Designing a minibinder against Methanospirillum acylphosphatase

Target acylphosphatase: MNTNKKKIVIRGSKVHEVGYRVFLLNCALKAGLSGFSASNQISPEYTQIINVCIEGDNDSIKDFEKEIRENWLVKALVDEISTHPYNKRVINIQDFIQLLYIEILNRALHF

Starting minibinder: SEEEFIEEILKGLQSLFLSVISNGSSSDEEALKKAKKKVIKKMSKSFSPSEKEEVLELFERMFPTILKV

This is the structural model for those sequences.
């Protein structure tokens, strides 16, 4: 069974420090994505950006996109969600969970 | 050994983290309560009462960051 890859870009005045990456990860797990990453970026115009890379079968990608477009985070101020083809490697979702866990530990507990 | 103890604490924290990201919740406080209940049940065979208290205390310090990333 072939998988597809997408890059989703979330832009807004407040999309960082509102729990968005954990929310997106939950959506990815519910949708059944095999690959997932989410990373924060600041643009030159002070717009906050989340770069989301996903991999999965077509139904899983559709479910993920629907969920994130129909159910937005109350604390966030989102201006745009755009979807693009993606042809690079997407990290396995279980590996991303470990990376995010390590990031949270380092930040919260100073490990 | 101290290394084995630290590894068990980190496994407990990882279990709590996985519980939070797997659960939907209507509020931060409810999400914390639900996650703590689930992890306590999973930890009951692996940890002493004092180890459970340490894991839960560390998780509470970690939880605000989970809500922010």
């Amino acid at each position: 069974m072939n998988t597809n890859k997408k890059k989703i870009v979330i832009r807004g005045s407040k999309v960082h420090e509102v729990g968005y990456r954990v929310f997106l990860l939950n959506c990815a797990l519910k949708a059944g994505l095999s690959g997932f990453s989410a990373s924060n970026q600041i643009s030159p115009e002070y717009t906050q950006i989340i770069n989301v890379c996903i991999e999965g079968d077509n139904d899983s990608i559709k479910d993920f996109e629907k969920e994130i477009r129909e159910n937005w985070l109350v604390k966030a101020l989102v201006d745009e969600i755009s979807t693009h083809p993606y042809n690079k490697r997407v990290i396995n979702i279980q590996d991303f969970i470990q990376l995010l866990y390590i990031e949270i530990l380092n930040r919260a507990l100073h490990f | 050994s101290e290394e084995e103890f630290i590894e068990e604490i980190l496994k407990g924290l990882q279990s709590l983290f996985l519980s939070v990201i797997s659960n939907g919740s209507s509020s931060d406080e409810e999400a914390l309560k639900k996650a703590k209940k689930k992890v306590i049940k999973k930890m009951s065979k692996s940890f002493s009462p004092s180890e459970k208290e340490e894991v839960l205390e560390l998780f509470e310090r970690m939880f605000p960051t989970i809500l922010k990333v």

All structures and binding outcomes here are computed, not measured in a laboratory.

1. The first candidate changes Ile66 to Val and Leu67 to Pro in the binder's helix 3. Ile66 touches target Ile104, and Leu67 shares a backbone hydrogen bond with target Gly19. Relative to the template, meaning the best design so far, the predicted interaction is much weaker. No reliable complex emerges, perhaps because proline disturbs the backbone pairing.

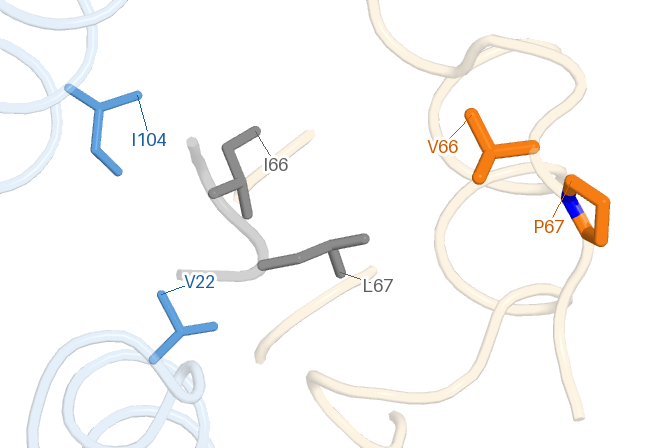
Ile66 to Val and Leu67 to Pro near target Val22 and Ile104, with old side chains gray, new ones orange and target residues blue. Throughout, dashed lines are the polar contacts of just the one model drawn; the text goes by what most predictions agree on, which may be fewer bonds.

2. Next come Leu10 to Arg and Phe17 to Tyr in helix 1, with Lys68 to Ile. Leu10 and Lys68 make backbone hydrogen bonds to the target, while Phe17 nestles among target Ile97, Leu100, Tyr101 and Ile104. Predicted affinity falls sharply. The binder's placement is uncertain, so no single edit can be blamed.

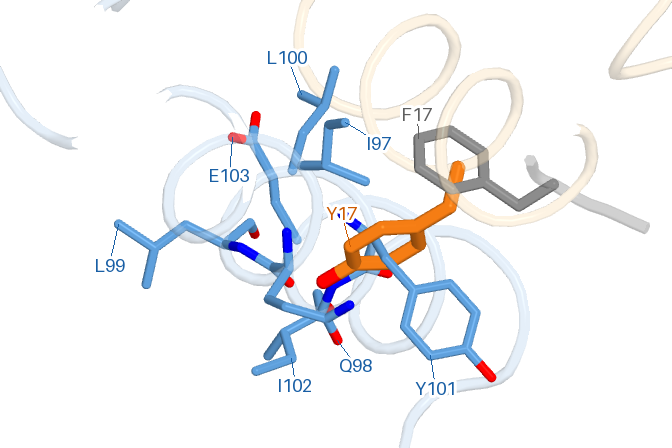
Phe17 to Tyr near target Ile97, Leu100 and Tyr101.

3. This candidate combines Leu10 to Ile, Leu13 to Ile and Lys68 to His. Both leucines contact target Tyr101, and Lys68 pairs with the backbone of target Val18 and Gly19. It likely ranks below the template as a binder. No dependable structure explains why.

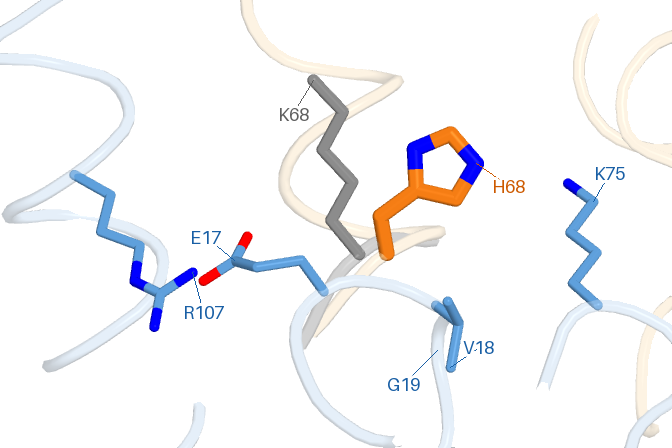
Lys68 to His near target Glu17, Val18 and Gly19.

4. Here Met62 to Phe in helix 3 and Val69 to Thr at the C-terminus are examined. Met62 touches target Tyr101, Ile104 and Ala108, while Val69 touches target Leu100 and Ile104 and hydrogen-bonds to Arg21. Modelled binding is enhanced, and both edits enter the template. Phe62 additionally reaches target Leu105, and Thr69 gains contact with target Val22 and a hydrogen bond to Arg107. The broader ring, the new hydroxyl or both may help.

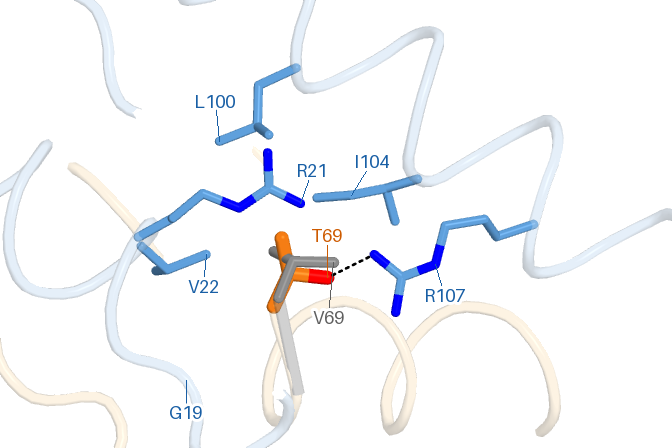
Val69 to Thr near target Arg21, Val22, Ile104 and Arg107.

5. The edits are Ile6 to Lys in helix 1, plus Leu58 to Lys and Arg61 to Lys in helix 3. Ile6 has no lasting target contact, Leu58 touches target Leu109, and Arg61 grazes the target's tail. The verdict is probably a better binder, and all three are kept. Lys58 lies against target Leu109 and Phe111, and Lys61 against Leu109. Lysine's carbon chain may cover these hydrophobic groups while its charge stays in water.

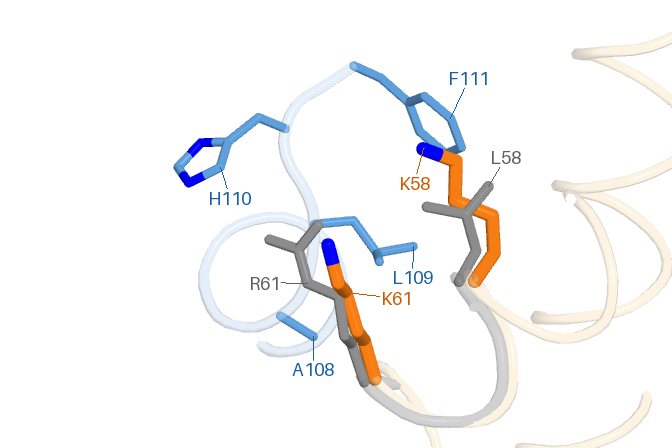
Arg61 to Lys and Leu58 to Lys near target Leu109 and Phe111.

6. Leu13 to Glu accompanies Phe17 to Tyr. Leu13 skims target Tyr101, Leu105 and Leu109, while Phe17 sits against the target helix bearing Tyr101. Relative to the template, the computed interaction is much weaker. No clear binding mode appears, though a carboxylate may be costly beside this hydrophobic surface.

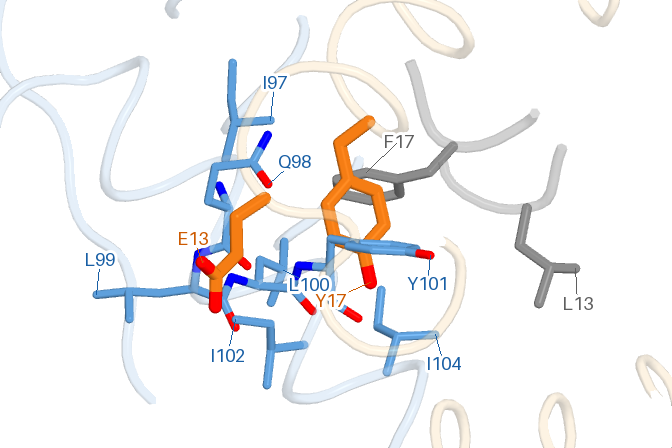
Phe17 to Tyr and Leu13 to Glu near target Ile97, Tyr101 and Ile104.

7. Ile21 to Ala in helix 1 is paired with Phe62 to Met. Ile21 touches target Leu25, Leu29 and Ile97, and Phe62 covers target Tyr101, Ile104 and Leu105. Predicted affinity drops steeply. Ala21 loses target Leu29 and Ile97, and Met62 trades target Leu105 for Ala108, suggesting poorer hydrophobic filling at either site.

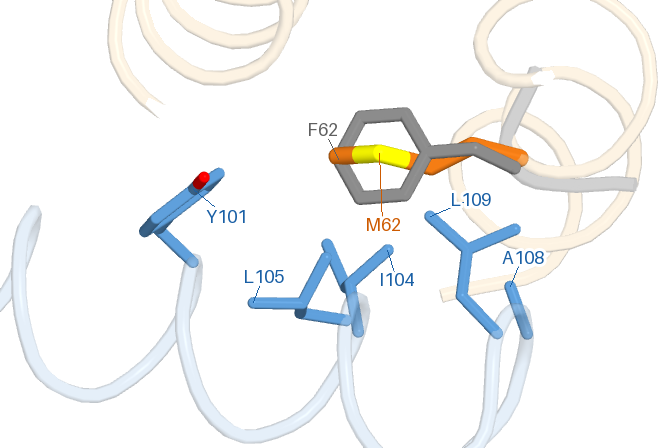
Phe62 to Met near target Tyr101, Ile104, Leu105 and Ala108.

8. This candidate carries Leu10 to Lys and Ser25 to Ile. Leu10 touches target Leu105 and Phe111, while Ser25, in a loop, has no regular partner. It likely ranks above the template and replaces it. Lys10 retains target Phe111, which binder Lys6 now joins, and Ile25 meets target Gly19 and Phe23. Added hydrophobic contact in either region could explain the gain.

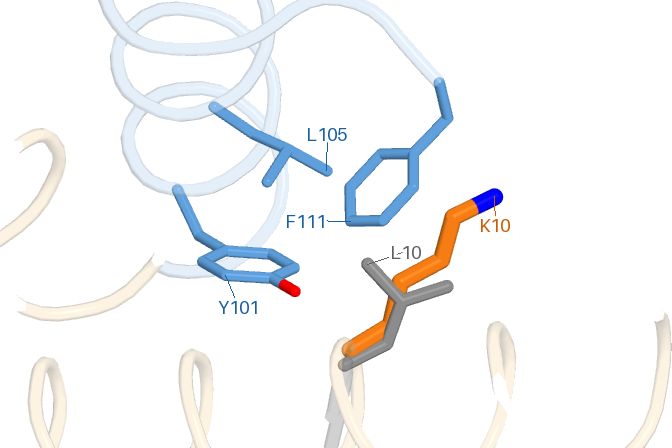
Leu10 to Lys near target Tyr101, Leu105 and Phe111.

9. Here Lys10 to Ser, Leu13 to Arg and Lys58 to Arg are examined. All three old residues touch target Phe111. Modelled binding is greatly diminished. Arg13 meets target Tyr101 and Leu105, but none of the new residues holds Phe111, and binder Lys6 and Ile9 release it too. Uncovering that ring probably contributes.

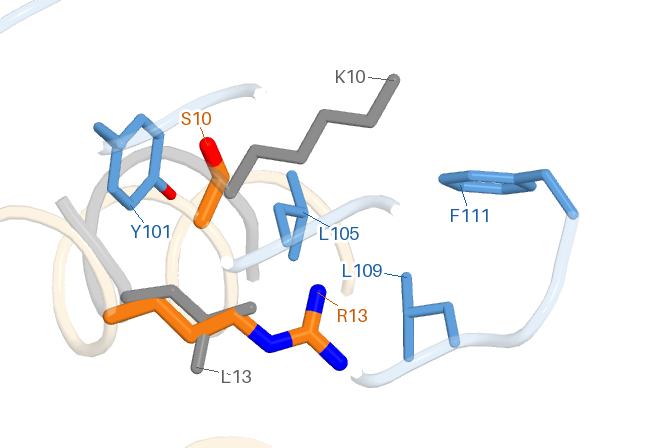
Leu13 to Arg and Lys10 to Ser near target Tyr101, Leu105 and Phe111.

10. Lys10 to Ala and Ile66 to Tyr alter residues touching target Phe111 and Val22, respectively. This is probably a far worse binder. It cannot be placed reliably, so lost reach at position 10 and crowding at 66 remain guesses.

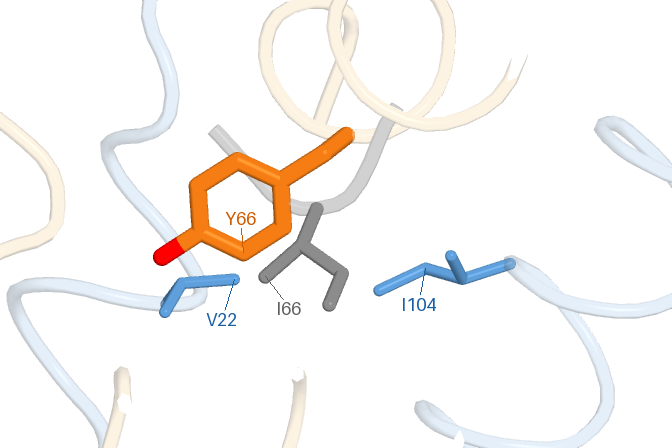
Ile66 to Tyr near target Val22 and Ile104.

11. Phe63 to Ala and Thr65 to Val both fall in helix 3. Phe63 has no persistent target contact, while Thr65 touches target Ile104, Arg107 and Ala108. Relative to the template, the predicted interaction is stronger, and both edits are carried forward. Val65 keeps the same neighbours, which may prefer a methyl to a hydroxyl. The binder's loop contacts also shift, with Ser26 gaining target Val22 and Ile25 losing its partners, so the cause is ambiguous.

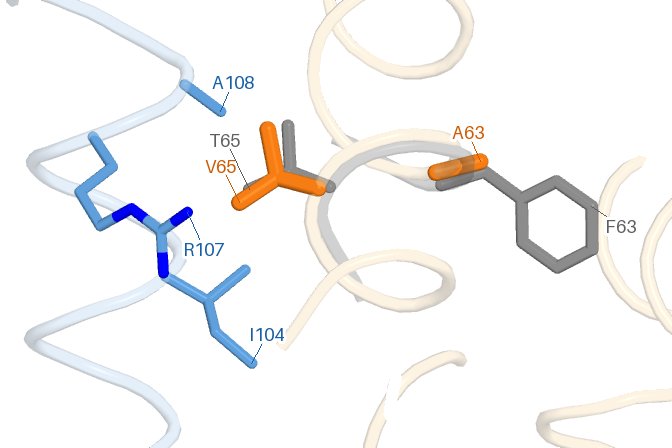
Thr65 to Val and Phe63 to Ala with target Ile104, Arg107 and Ala108.

12. Next are Lys10 to Trp and Val65 to Asp. Lys10 rests on target Phe111, and Val65 on target Ile104, Arg107 and Ala108. Computed affinity decreases greatly. No trustworthy complex results; burying aspartate's charge or accommodating tryptophan's bulk could be responsible.

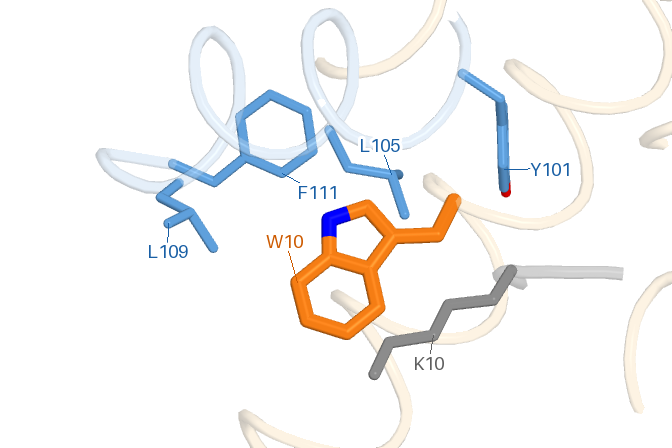
Lys10 to Trp near target Tyr101, Leu105 and Phe111.

13. Ser26 to Gly comes with Lys45 to Asp. Ser26 touches target Val22, while Lys45, in helix 2, lies outside the interface. The candidate likely ranks alongside the template and is not adopted. Gly26 only brushes Val22, suggesting that this contact matters little.

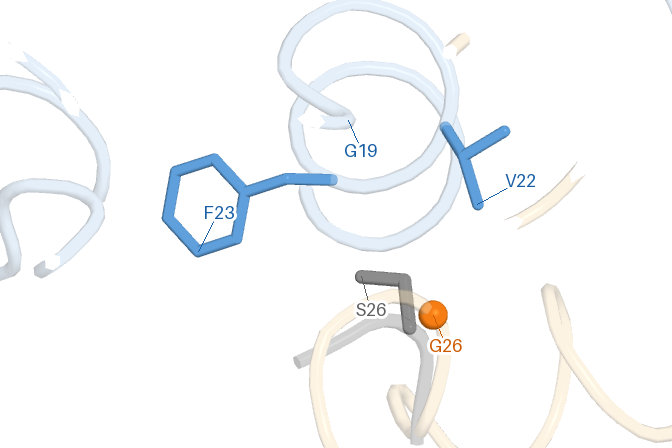
Ser26 to Gly near target Gly19, Val22 and Phe23.

14. Here Leu18 to Tyr and Ile66 to Met are examined. Leu18, in helix 1, grazes target Ile97, and Ile66 touches target Val22 and Ile104. Modelled binding is essentially unaffected, so the template stands. Tyr18 settles against target Ile97 and hydrogen-bonds to Gln98, but binder positions 26, 66 and 69 lose target Val22. Gains and losses may cancel.

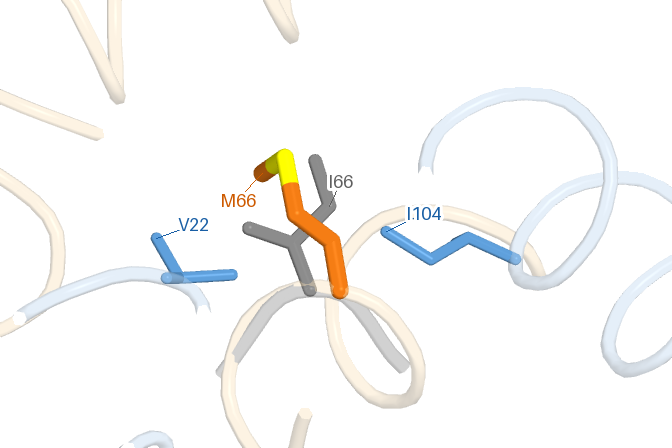
Ile66 to Met near target Val22 and Ile104.

15. Phe17 to Tyr is now combined with Ile66 to Met. Phe17 touches target Ile97, Leu100, Tyr101 and Ile104, and Ile66 bridges target Val22 and Ile104. The change is probably neutral and is not kept. Met66 again loses Val22, while Tyr17 preserves the ring's contacts and hydrogen-bonds to the backbone of target Ile97. Tyrosine thus seems tolerable, hinting that the accompanying edits hurt candidates 2 and 6, although their templates differ.

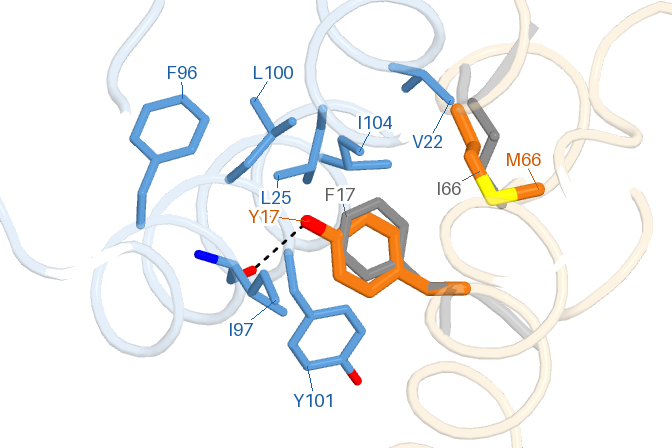
Phe17 to Tyr and Ile66 to Met near target Val22, Ile97, Tyr101 and Ile104.

16. Val20 to Ile in helix 1 joins Phe62 to Asn. Val20 skims target Val22, and Phe62 covers target Tyr101, Ile104, Leu105 and Ala108. Relative to the template, the predicted interaction is weaker. Ile20 reaches Val22 more fully, but Asn62 retains only Ala108. A small polar amide probably cannot replace the ring on this hydrophobic patch.

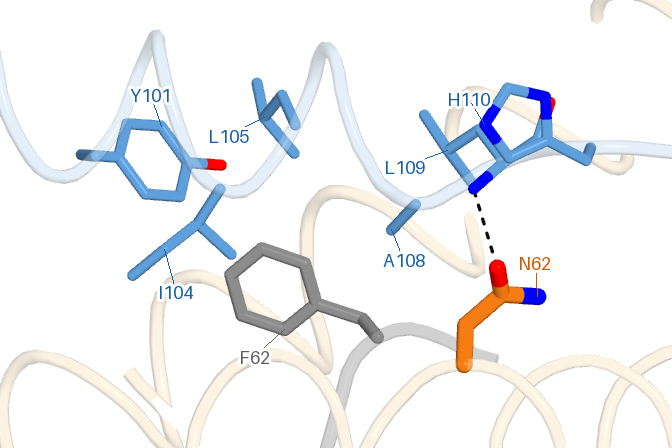
Phe62 to Asn near target Tyr101, Ile104, Leu105 and Ala108.

17. The edits are Ile9 to Val in helix 1 and Glu29 to Met in helix 2. Ile9 touches target Phe111, while Glu29 has no stable target partner. Expected affinity decreases. Met29 stays off the interface and Val9 scarcely reaches Phe111, pointing tentatively to poorer packing there.

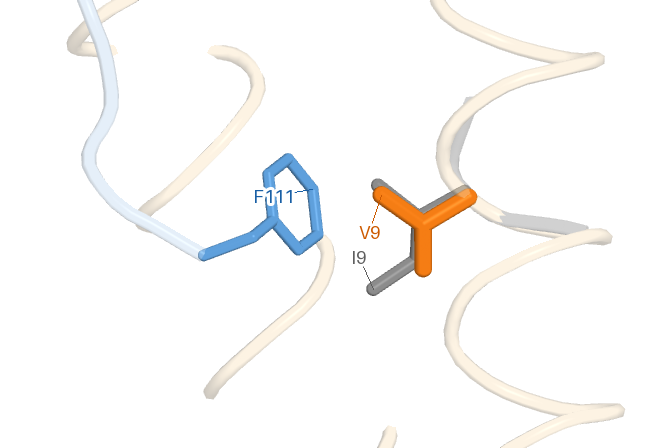
Ile9 to Val near target Phe111.

18. This candidate carries Phe17 to Ile and Lys68 to Arg. Phe17 occupies the patch around target Leu100 and Tyr101, while Lys68 touches target Glu17 and pairs with the Val18 and Gly19 backbone. It likely ranks far below the template. Losing the aromatic ring is a plausible cause, but there is no credible complex to check.

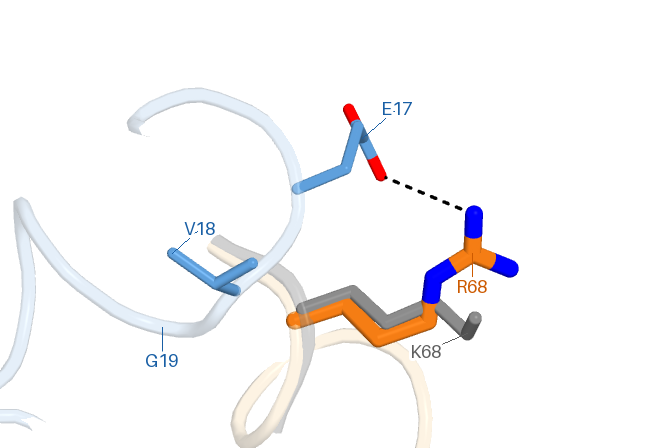
Lys68 to Arg near target Glu17, Val18 and Gly19.

19. Here Ile9 to Leu and Lys61 to Met are examined. The old residues touch target Phe111 and Leu109, respectively. Modelled binding is diminished. Met61 keeps Leu109, but Leu9 hardly meets Phe111, and binder Lys6 and Lys58 lose it. Since leucine matches isoleucine in size, shape may matter at position 9.

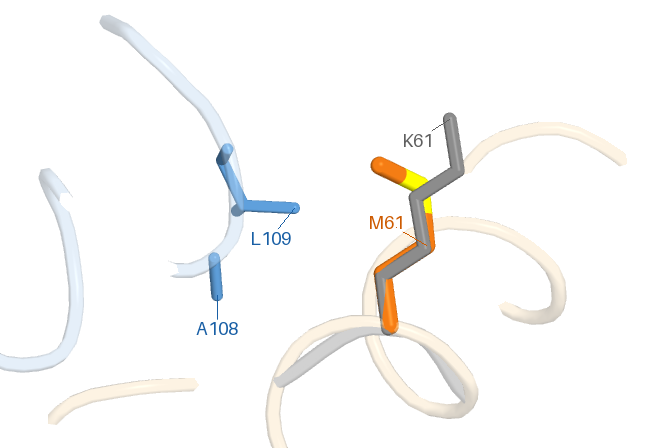
Lys61 to Met near target Ala108 and Leu109.

The best design is candidate 11, predicted to bind far better than the start, with a confidently modelled interface. It carries Ile6 to Lys, Leu10 to Lys, Ser25 to Ile, Leu58 to Lys, Arg61 to Lys, Met62 to Phe, Phe63 to Ala, Thr65 to Val and Val69 to Thr.

Final minibinder: SEEEFKEEIKKGLQSLFLSVISNGISSDEEALKKAKKKVIKKMSKSFSPSEKEEVLEKFEKFAPVILKT

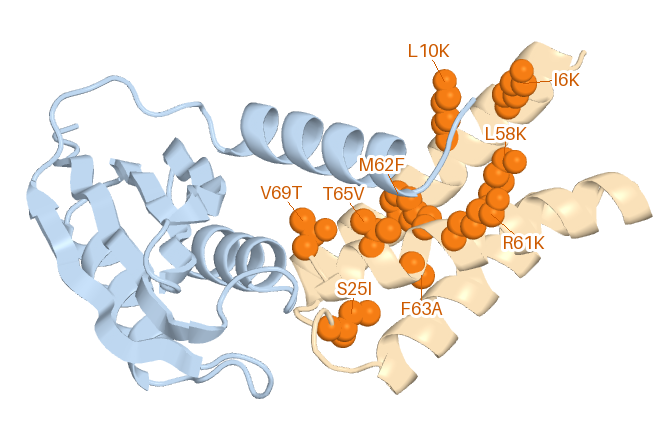
The final complex, with the target pale blue, the binder pale orange and side chains that differ from the start as orange spheres.

Because every candidate combines edits, preferences at single positions are inferences. The predictions favor a hydrophobic binder face against the target helix spanning Ile97 to Ala108: aromatic rings at binder positions 17 and 62, valine at 65, and isoleucine at 21, which also reaches target Leu25 and Leu29. Position 66 appears to accept isoleucine or methionine.

Around target Leu109 and Phe111, they favor binder Ile9 with lysines at 6, 10, 58 and 61. Binder residues 67 to 69 supply backbone hydrogen bonds to target Val18, Gly19 and Arg21, and threonine at 69 adds a side-chain bond to target Arg107.

The predictions argue against uncovering target Phe111, shrinking binder residues 17, 21 or 62, or placing acidic side chains at 13 or 65, a bulky ring at 66 or proline at 67.